Substitutions in a minibinder against an Actinomycetota sulfurtransferase

The target was a sulfurtransferase from Actinomycetota.

Target sequence: MSPQRLHELLGDAPGEGSGAGSGRAADVLVVDIRPEHNRAAEGEIPGSVPVERIVLEWRLDPFGGFRLPGFTAATRVVVVCNEGYASSLAARDLRELGLPLATDLAGGFRGYAAAGLPVRQGPTDAVR

Starting binder sequence: QLSDAEGVAILKNAEEFLAWLEKEGVDVSKSKRSLTAIYRRLKRMFKSEETRELAKRDIELLKEKFKEYENQ

Predicted structure:
Amino acid sequence: MSPQRLHELLGDAPGEGSGAGSGRAADVLVVDIRPEHNRAAEGEIPGSVPVERIVLEWRLDPFGGFRLPGFTAATRVVVVCNEGYASSLAARDLRELGLPLATDLAGGFRGYAAAGLPVRQGPTDAVR
Amino acid sequence: QLSDAEGVAILKNAEEFLAWLEKEGVDVSKSKRSLTAIYRRLKRMFKSEETRELAKRDIELLKEKFKEYENQ
Repeated sequence: MSPQRLHELLGDAPGEGSGAGSGRAADVLVVDIRPEHNRAAEGEIPGSVPVERIVLEWRLDPFGGFRLPGFTAATRVVVVCNEGYASSLAARDLRELGLPLATDLAGGFRGYAAAGLPVRQGPTDAVR
Repeated sequence: QLSDAEGVAILKNAEEFLAWLEKEGVDVSKSKRSLTAIYRRLKRMFKSEETRELAKRDIELLKEKFKEYENQ
């Protein structure tokens, strides 16, 4: 997924600002698997959920007993790493787990930030 | 820290990985799908010289993570 496409999707799912309330068009979950150090030094994509890499498949299993709330097997999960390589592998693993729309951010967080798109200061506490 | 030989044994297949977690006191019954997915990732990491030591660390940390959740 390109940085511009992700930014468009996140704009379609603003918090209280979305008047339409279409859950399908706004059904995106951005998962940031970067270490806390990188998120602290470089920032985070607004609305992203940091998840420790070691627990990713466990917390994102749509049929698992320890899954996160707020997503379904149909949710477009976008995995973010620093530069895009690790997240492409993680996205494939999540598709095999039962998230057919799971994908990665092309160029990772650094590509997103380099495109001049909005960045928040981190680190946000990660899902453990 | 796990040795390379211990890593080979633990990651022989998904069944051995789950059995090792059970031996270490982890209840795997509600997490078999996700632990099998984690096994596949750990196996790939272990096969690569660049990530082998990280895979061995992650095996130990994963055990601790599951025990933390059981104690909550």

All structures and outcomes described here were predicted by computation, and none was measured in an experiment.

Round 1. Versus the starting design, F46Y was predicted to bind about equally well. Neither phenylalanine nor tyrosine at this helix 3 position made steady contact with the target, so the added hydroxyl apparently had nothing to engage. The starting design remained the running best.

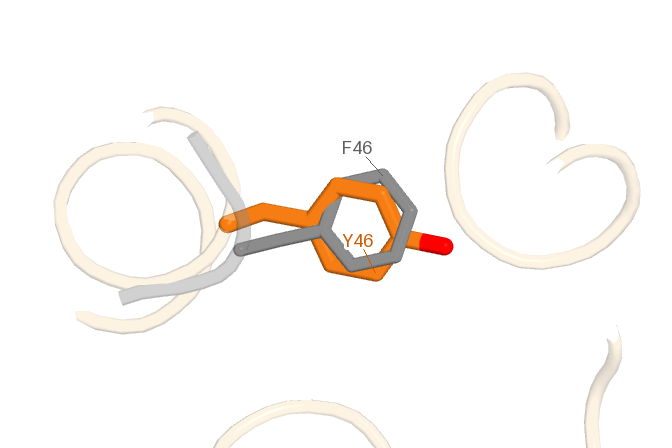
F46Y, with the old side chain gray and the new one orange; target residues, blue in close-ups, are too distant to appear here. Dashes in these pictures mark polar contacts in a single prediction; the text goes by what most predictions agree on, which may be fewer bonds.

Round 2. Relative to the running best, F66M probably bound better, according to the prediction. Methionine, like phenylalanine, rested against target W58 from helix 4, and its slimmer, flexible chain may have fitted the tryptophan more easily. Although binder R40 lost its salt bridge to target E96, and binder Y69 its hydrogen bond to the target R128 backbone, F66M was carried forward.

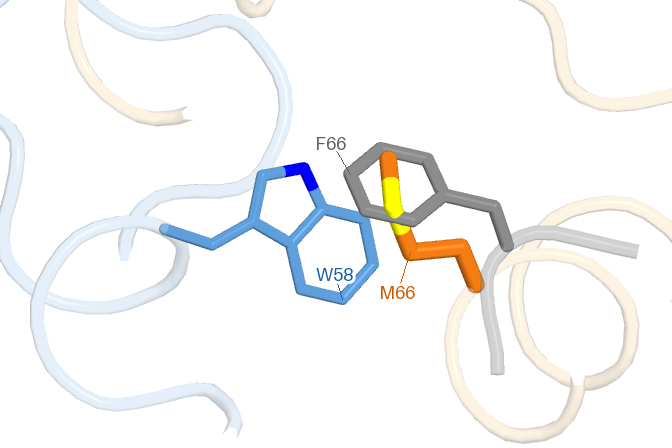
F66M beside target W58.

Round 3. Carrying L42F/M66G, the modelled complex appeared more stable than the running best. In helix 3, F42 grazed target I54, where leucine had made no steady contact, while G66 only brushed target W58. Binder loop residues V26 and S31 now packed against W58, and binder S34 gained a backbone hydrogen bond to target D61. Removing the methionine may have let the loop settle around W58, but neither substitution was tested alone. Both were kept.

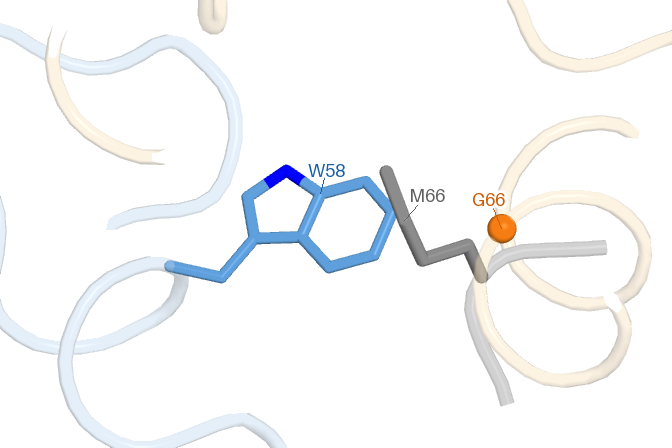
M66G beside target W58.

Round 4. In the S31Q variant, predicted recognition of the target was far poorer. Glutamine preserved serine's hydrogen bond and packing with target W58 and also reached target F66. However, binder V26 left W58, and binder S34 lost its backbone bond to target D61, suggesting that the longer side chain displaced its neighbours.

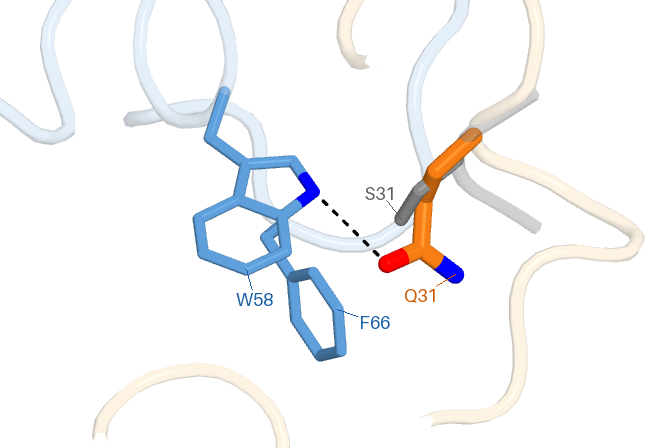
S31Q with target W58 and F66.

Round 5. Versus the running best, K30E/Y69F was predicted to bind worse. Loop position 30 kept its hydrogen bond to target G65, which involved only backbone atoms. In helix 4, F69 still lay against target W58, F66 and R128, but lost tyrosine's contact with R59 and hydrogen bond to the R128 backbone. The missing hydroxyl was a plausible cause, though the charge reversal could have contributed.

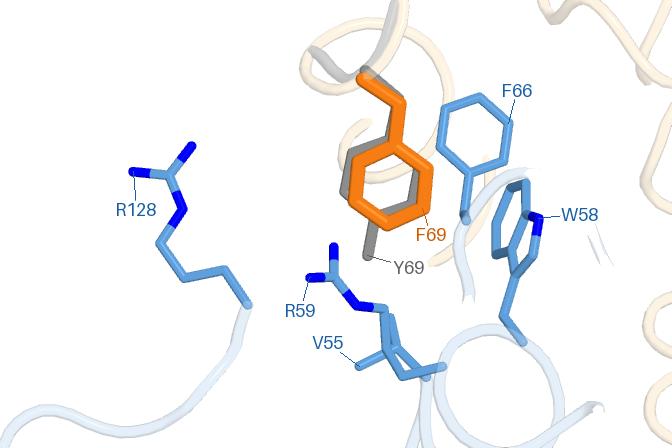
Y69F among target V55, W58, R59, F66 and R128.

Round 6. Relative to the running best, R41L/G66Y was expected to bind far worse. In helix 3, R41 had formed a salt bridge with target E57 and a hydrogen bond to the target I54 backbone; leucine retained only the packing against target R53. Y66 pressed on target W58, while the binder loop lost V26's packing and the hydrogen bonds from K30 and S31. Either substitution could have been responsible.

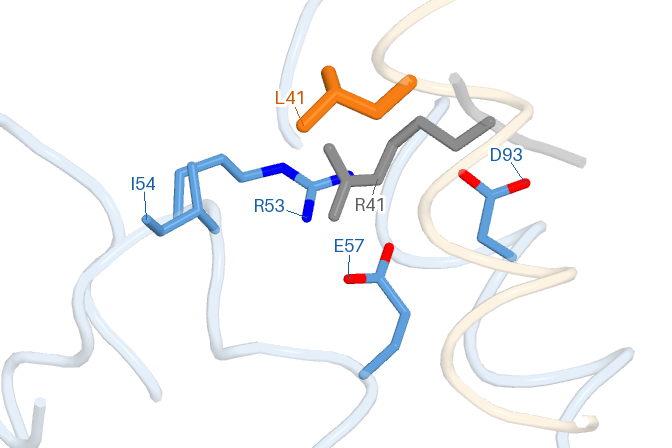
R41L with target R53, I54, E57 and D93.

Round 7. Carrying L61Y, the modelled complex appeared about as stable as the running best. Tyrosine kept this helix 4 position's contact with target I54 and added packing and a hydrogen bond with target E52. Binder K65 gained contact with target R128 but lost its salt bridge to E52, so the changes may have cancelled. L61 was retained.

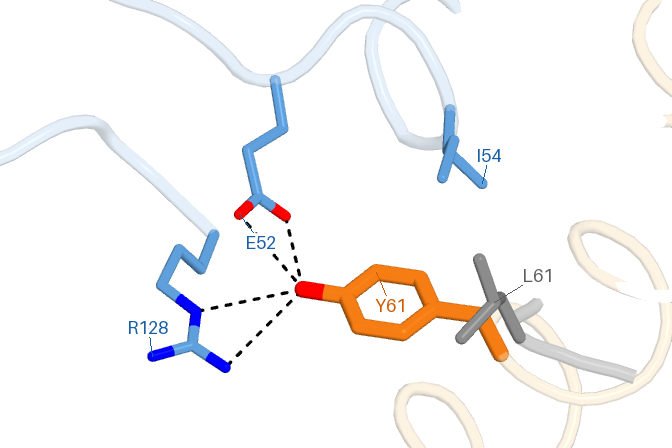
L61Y with target E52, I54 and R128.

Round 8. In the R33K/S34Y variant, computed recognition of the target was much poorer. Although still positive, K33 lost arginine's salt bridge to target D61 and hydrogen bond to the target L97 backbone, merely resting against L97. Next to it in helix 3, Y34 extended serine's packing to target E57 and L97 but lost the backbone bond to D61. Broader contact apparently did not replace these polar links, though the substitutions' separate effects were unresolved.

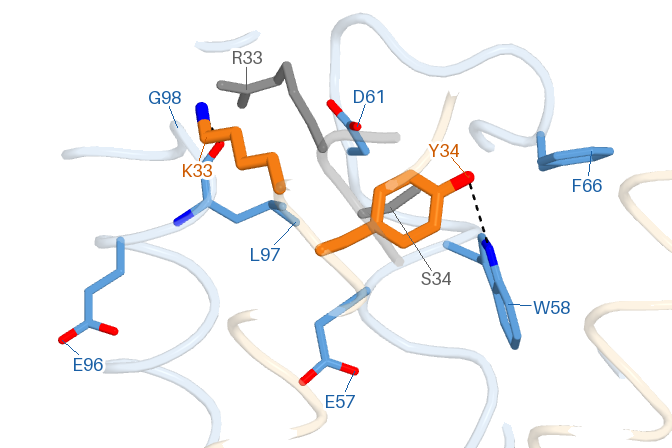
R33K/S34Y with nearby target residues, including E57, W58, D61 and L97.

Round 9. Versus the running best, G66Y alone was predicted to bind far worse. Tyrosine packed against target W58 and F66, where glycine had hardly reached W58, but binder V26 lost W58 and binder S34 lost its backbone bond to target D61. Together with rounds 2 and 3, this suggested that an aromatic ring here crowded the interface. It also meant that round 6 could not establish the cost of R41L.

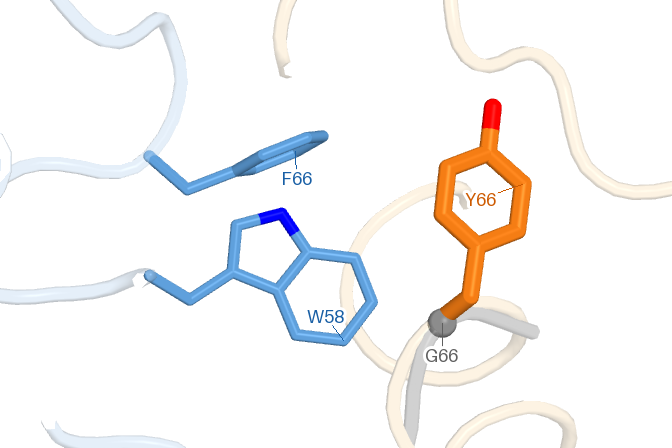
G66Y beside target W58 and F66.

Round 10. Relative to the running best, R33H/R41D was expected to bind much worse. H33 kept the hydrogen bond to the target L97 backbone but not the salt bridge to target D61. D41 paired with target R53, yet lost the I54 backbone bond and brought negative charge near target E57 and D93. Removing both arginines probably suited this largely acidic patch poorly.

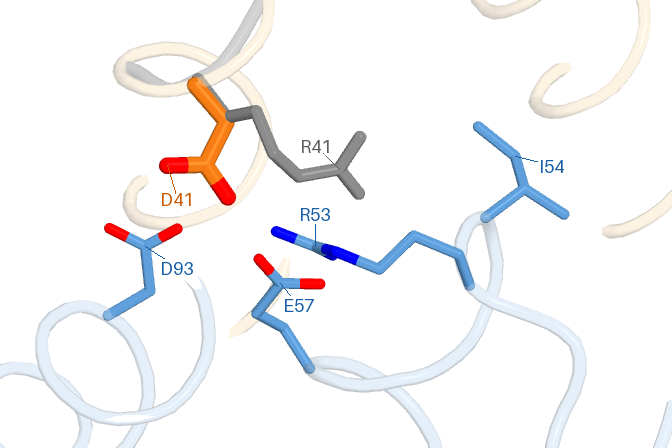
R41D with target R53, I54, E57 and D93.

Round 11. Carrying L35K, the modelled complex appeared far less stable than the running best. Lysine still touched target W58 from helix 3, but binder V26 and S34 lost their packing against that residue, and S31 its hydrogen bond. A charge in place of leucine may have disrupted the hydrophobic surroundings of the tryptophan.

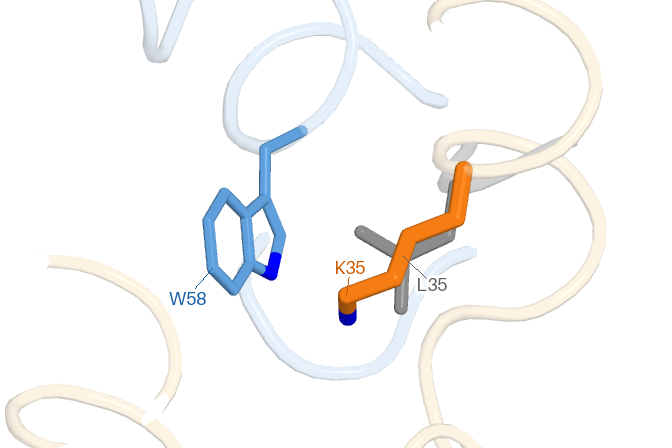
L35K beside target W58.

Round 12. In the L62F variant, predicted recognition of the target was far poorer. Both side chains packed against target I54 and W58 from helix 4, and binder S34 even gained a hydrogen bond to target D61. The contacts did not explain the drop.

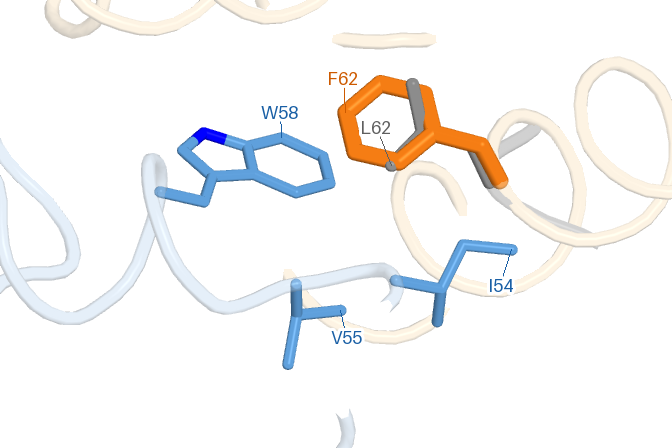
L62F with target I54, V55 and W58.

Round 13. Versus the running best, R41W was predicted to bind much worse. Tryptophan lay against target R53 and I54 but gave up the E57 salt bridge and the I54 backbone bond; binder S34 also lost its backbone bond to target D61. This single substitution suggested that arginine's polar contacts outweighed any repulsion from target R53.

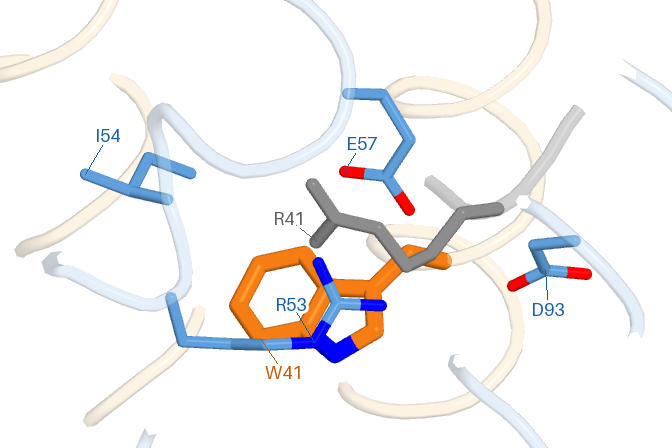
R41W with target R53, I54, E57 and D93.

Round 14. Relative to the running best, D58Q probably bound about the same, as modelled. Both residues touched target I54 from helix 4 and no other contact changed, so the negative charge seemed dispensable. The substitution was not carried forward.

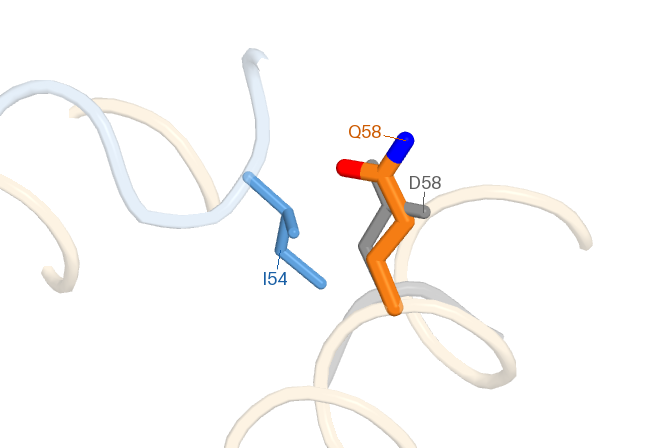
D58Q beside target I54.

Round 15. Carrying K65Y, the modelled complex appeared more stable than the running best. This helix 4 lysine had formed a salt bridge with target E52 and touched V55, but sat near the target's positive R128. Tyrosine hydrogen-bonded to E52 and packed against E52, V55 and R128, plausibly relieving repulsion while keeping a polar link. Elsewhere, binder K30 gained packing against target G65, and binder S34 left target W58 and traded its backbone bond to D61 for a side-chain one. K65Y was kept.

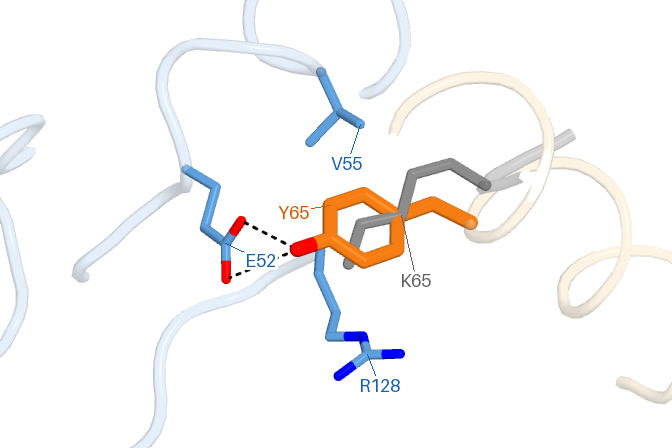
K65Y with target E52, V55 and R128.

Round 16. In the R33I variant, computed recognition of the target was far poorer. No reliable binding arrangement emerged, so isoleucine's contacts could not be read. Its nonpolar side chain could reproduce neither arginine's salt bridge to target D61 nor its hydrogen bond to the target L97 backbone, a likely reason for the decline.

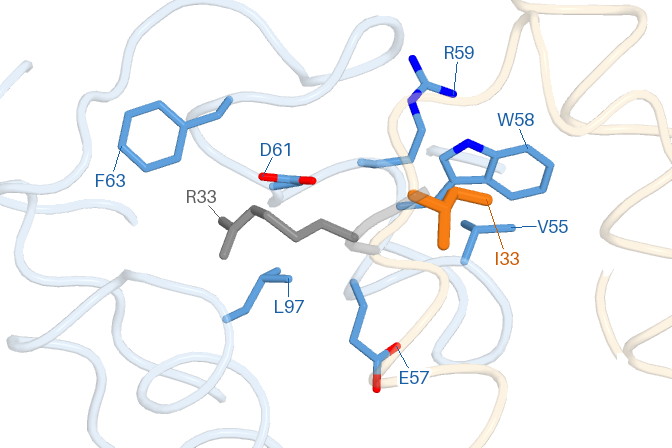
R33I laid onto the earlier design's pose, with target residues including E57, W58, D61 and L97.

Round 17. Versus the running best, S34L/R41F was predicted to bind far worse. The binder could not be placed on the target with confidence. S34 had hydrogen-bonded to target D61, and R41 had engaged target E57 and the R53 and I54 backbones. Hydrophobic replacements presumably forfeited these links, though neither could be singled out.

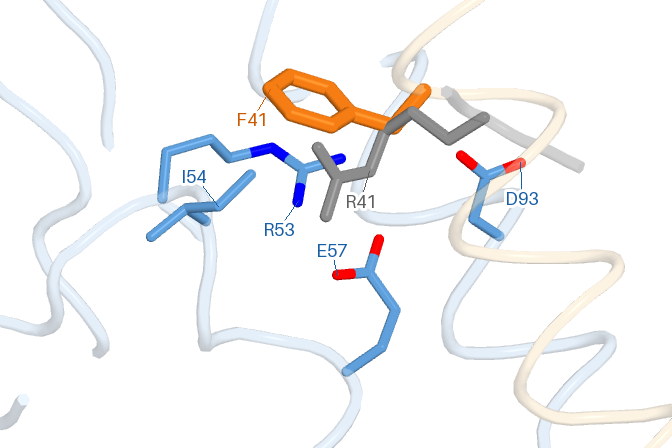
R41F with target R53, I54, E57 and D93.

Round 18. Relative to the running best, L35V was expected to bind worse. Valine still touched target W58, but binder S31 lost its hydrogen bond and packing there, and both it and binder V26 gained contact with target F66. Alongside L35K, this suggested that leucine's shape, as well as its hydrophobicity, helped position the loop.

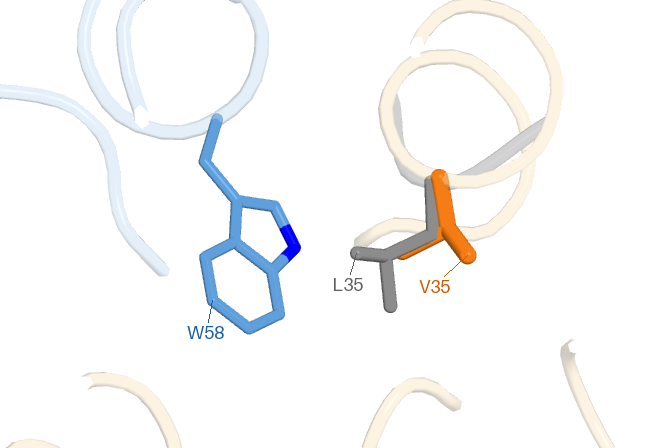
L35V beside target W58.

The best design overall came from round 15 and carried L42F/K65Y/F66G relative to the start. It was predicted to bind far better than the starting design, with a confidently modelled interface.

Final binder sequence: QLSDAEGVAILKNAEEFLAWLEKEGVDVSKSKRSLTAIYRRFKRMFKSEETRELAKRDIELLKEYGKEYENQ

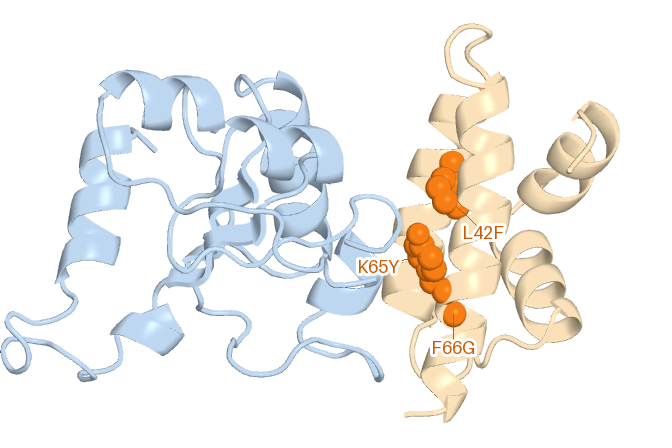
The whole final complex, with the target pale blue, the binder pale orange and the side chains that differ from the start as orange spheres.

Against this target, the predictions favored a close but uncrowded fit around target W58 and I54. On the binder, that meant leucines at 35 and 62, a small hydrogen-bonding serine at 31, V26 within reach of W58, and glycine rather than tyrosine at 66. They also favored binder arginines at 33 and 41, which paired with target D61 and E57 while bonding to the target backbone, and tyrosine at 65, between target E52 and R128. Binder S34, F42 and Y69 belonged to the best design but were tested only in paired substitutions, while positions 46, 58 and 61 tolerated the replacements tried. The changes to avoid, by these predictions, were added bulk at binder positions 31, 62 or 66, a charged or shorter residue at 35, and loss of either arginine.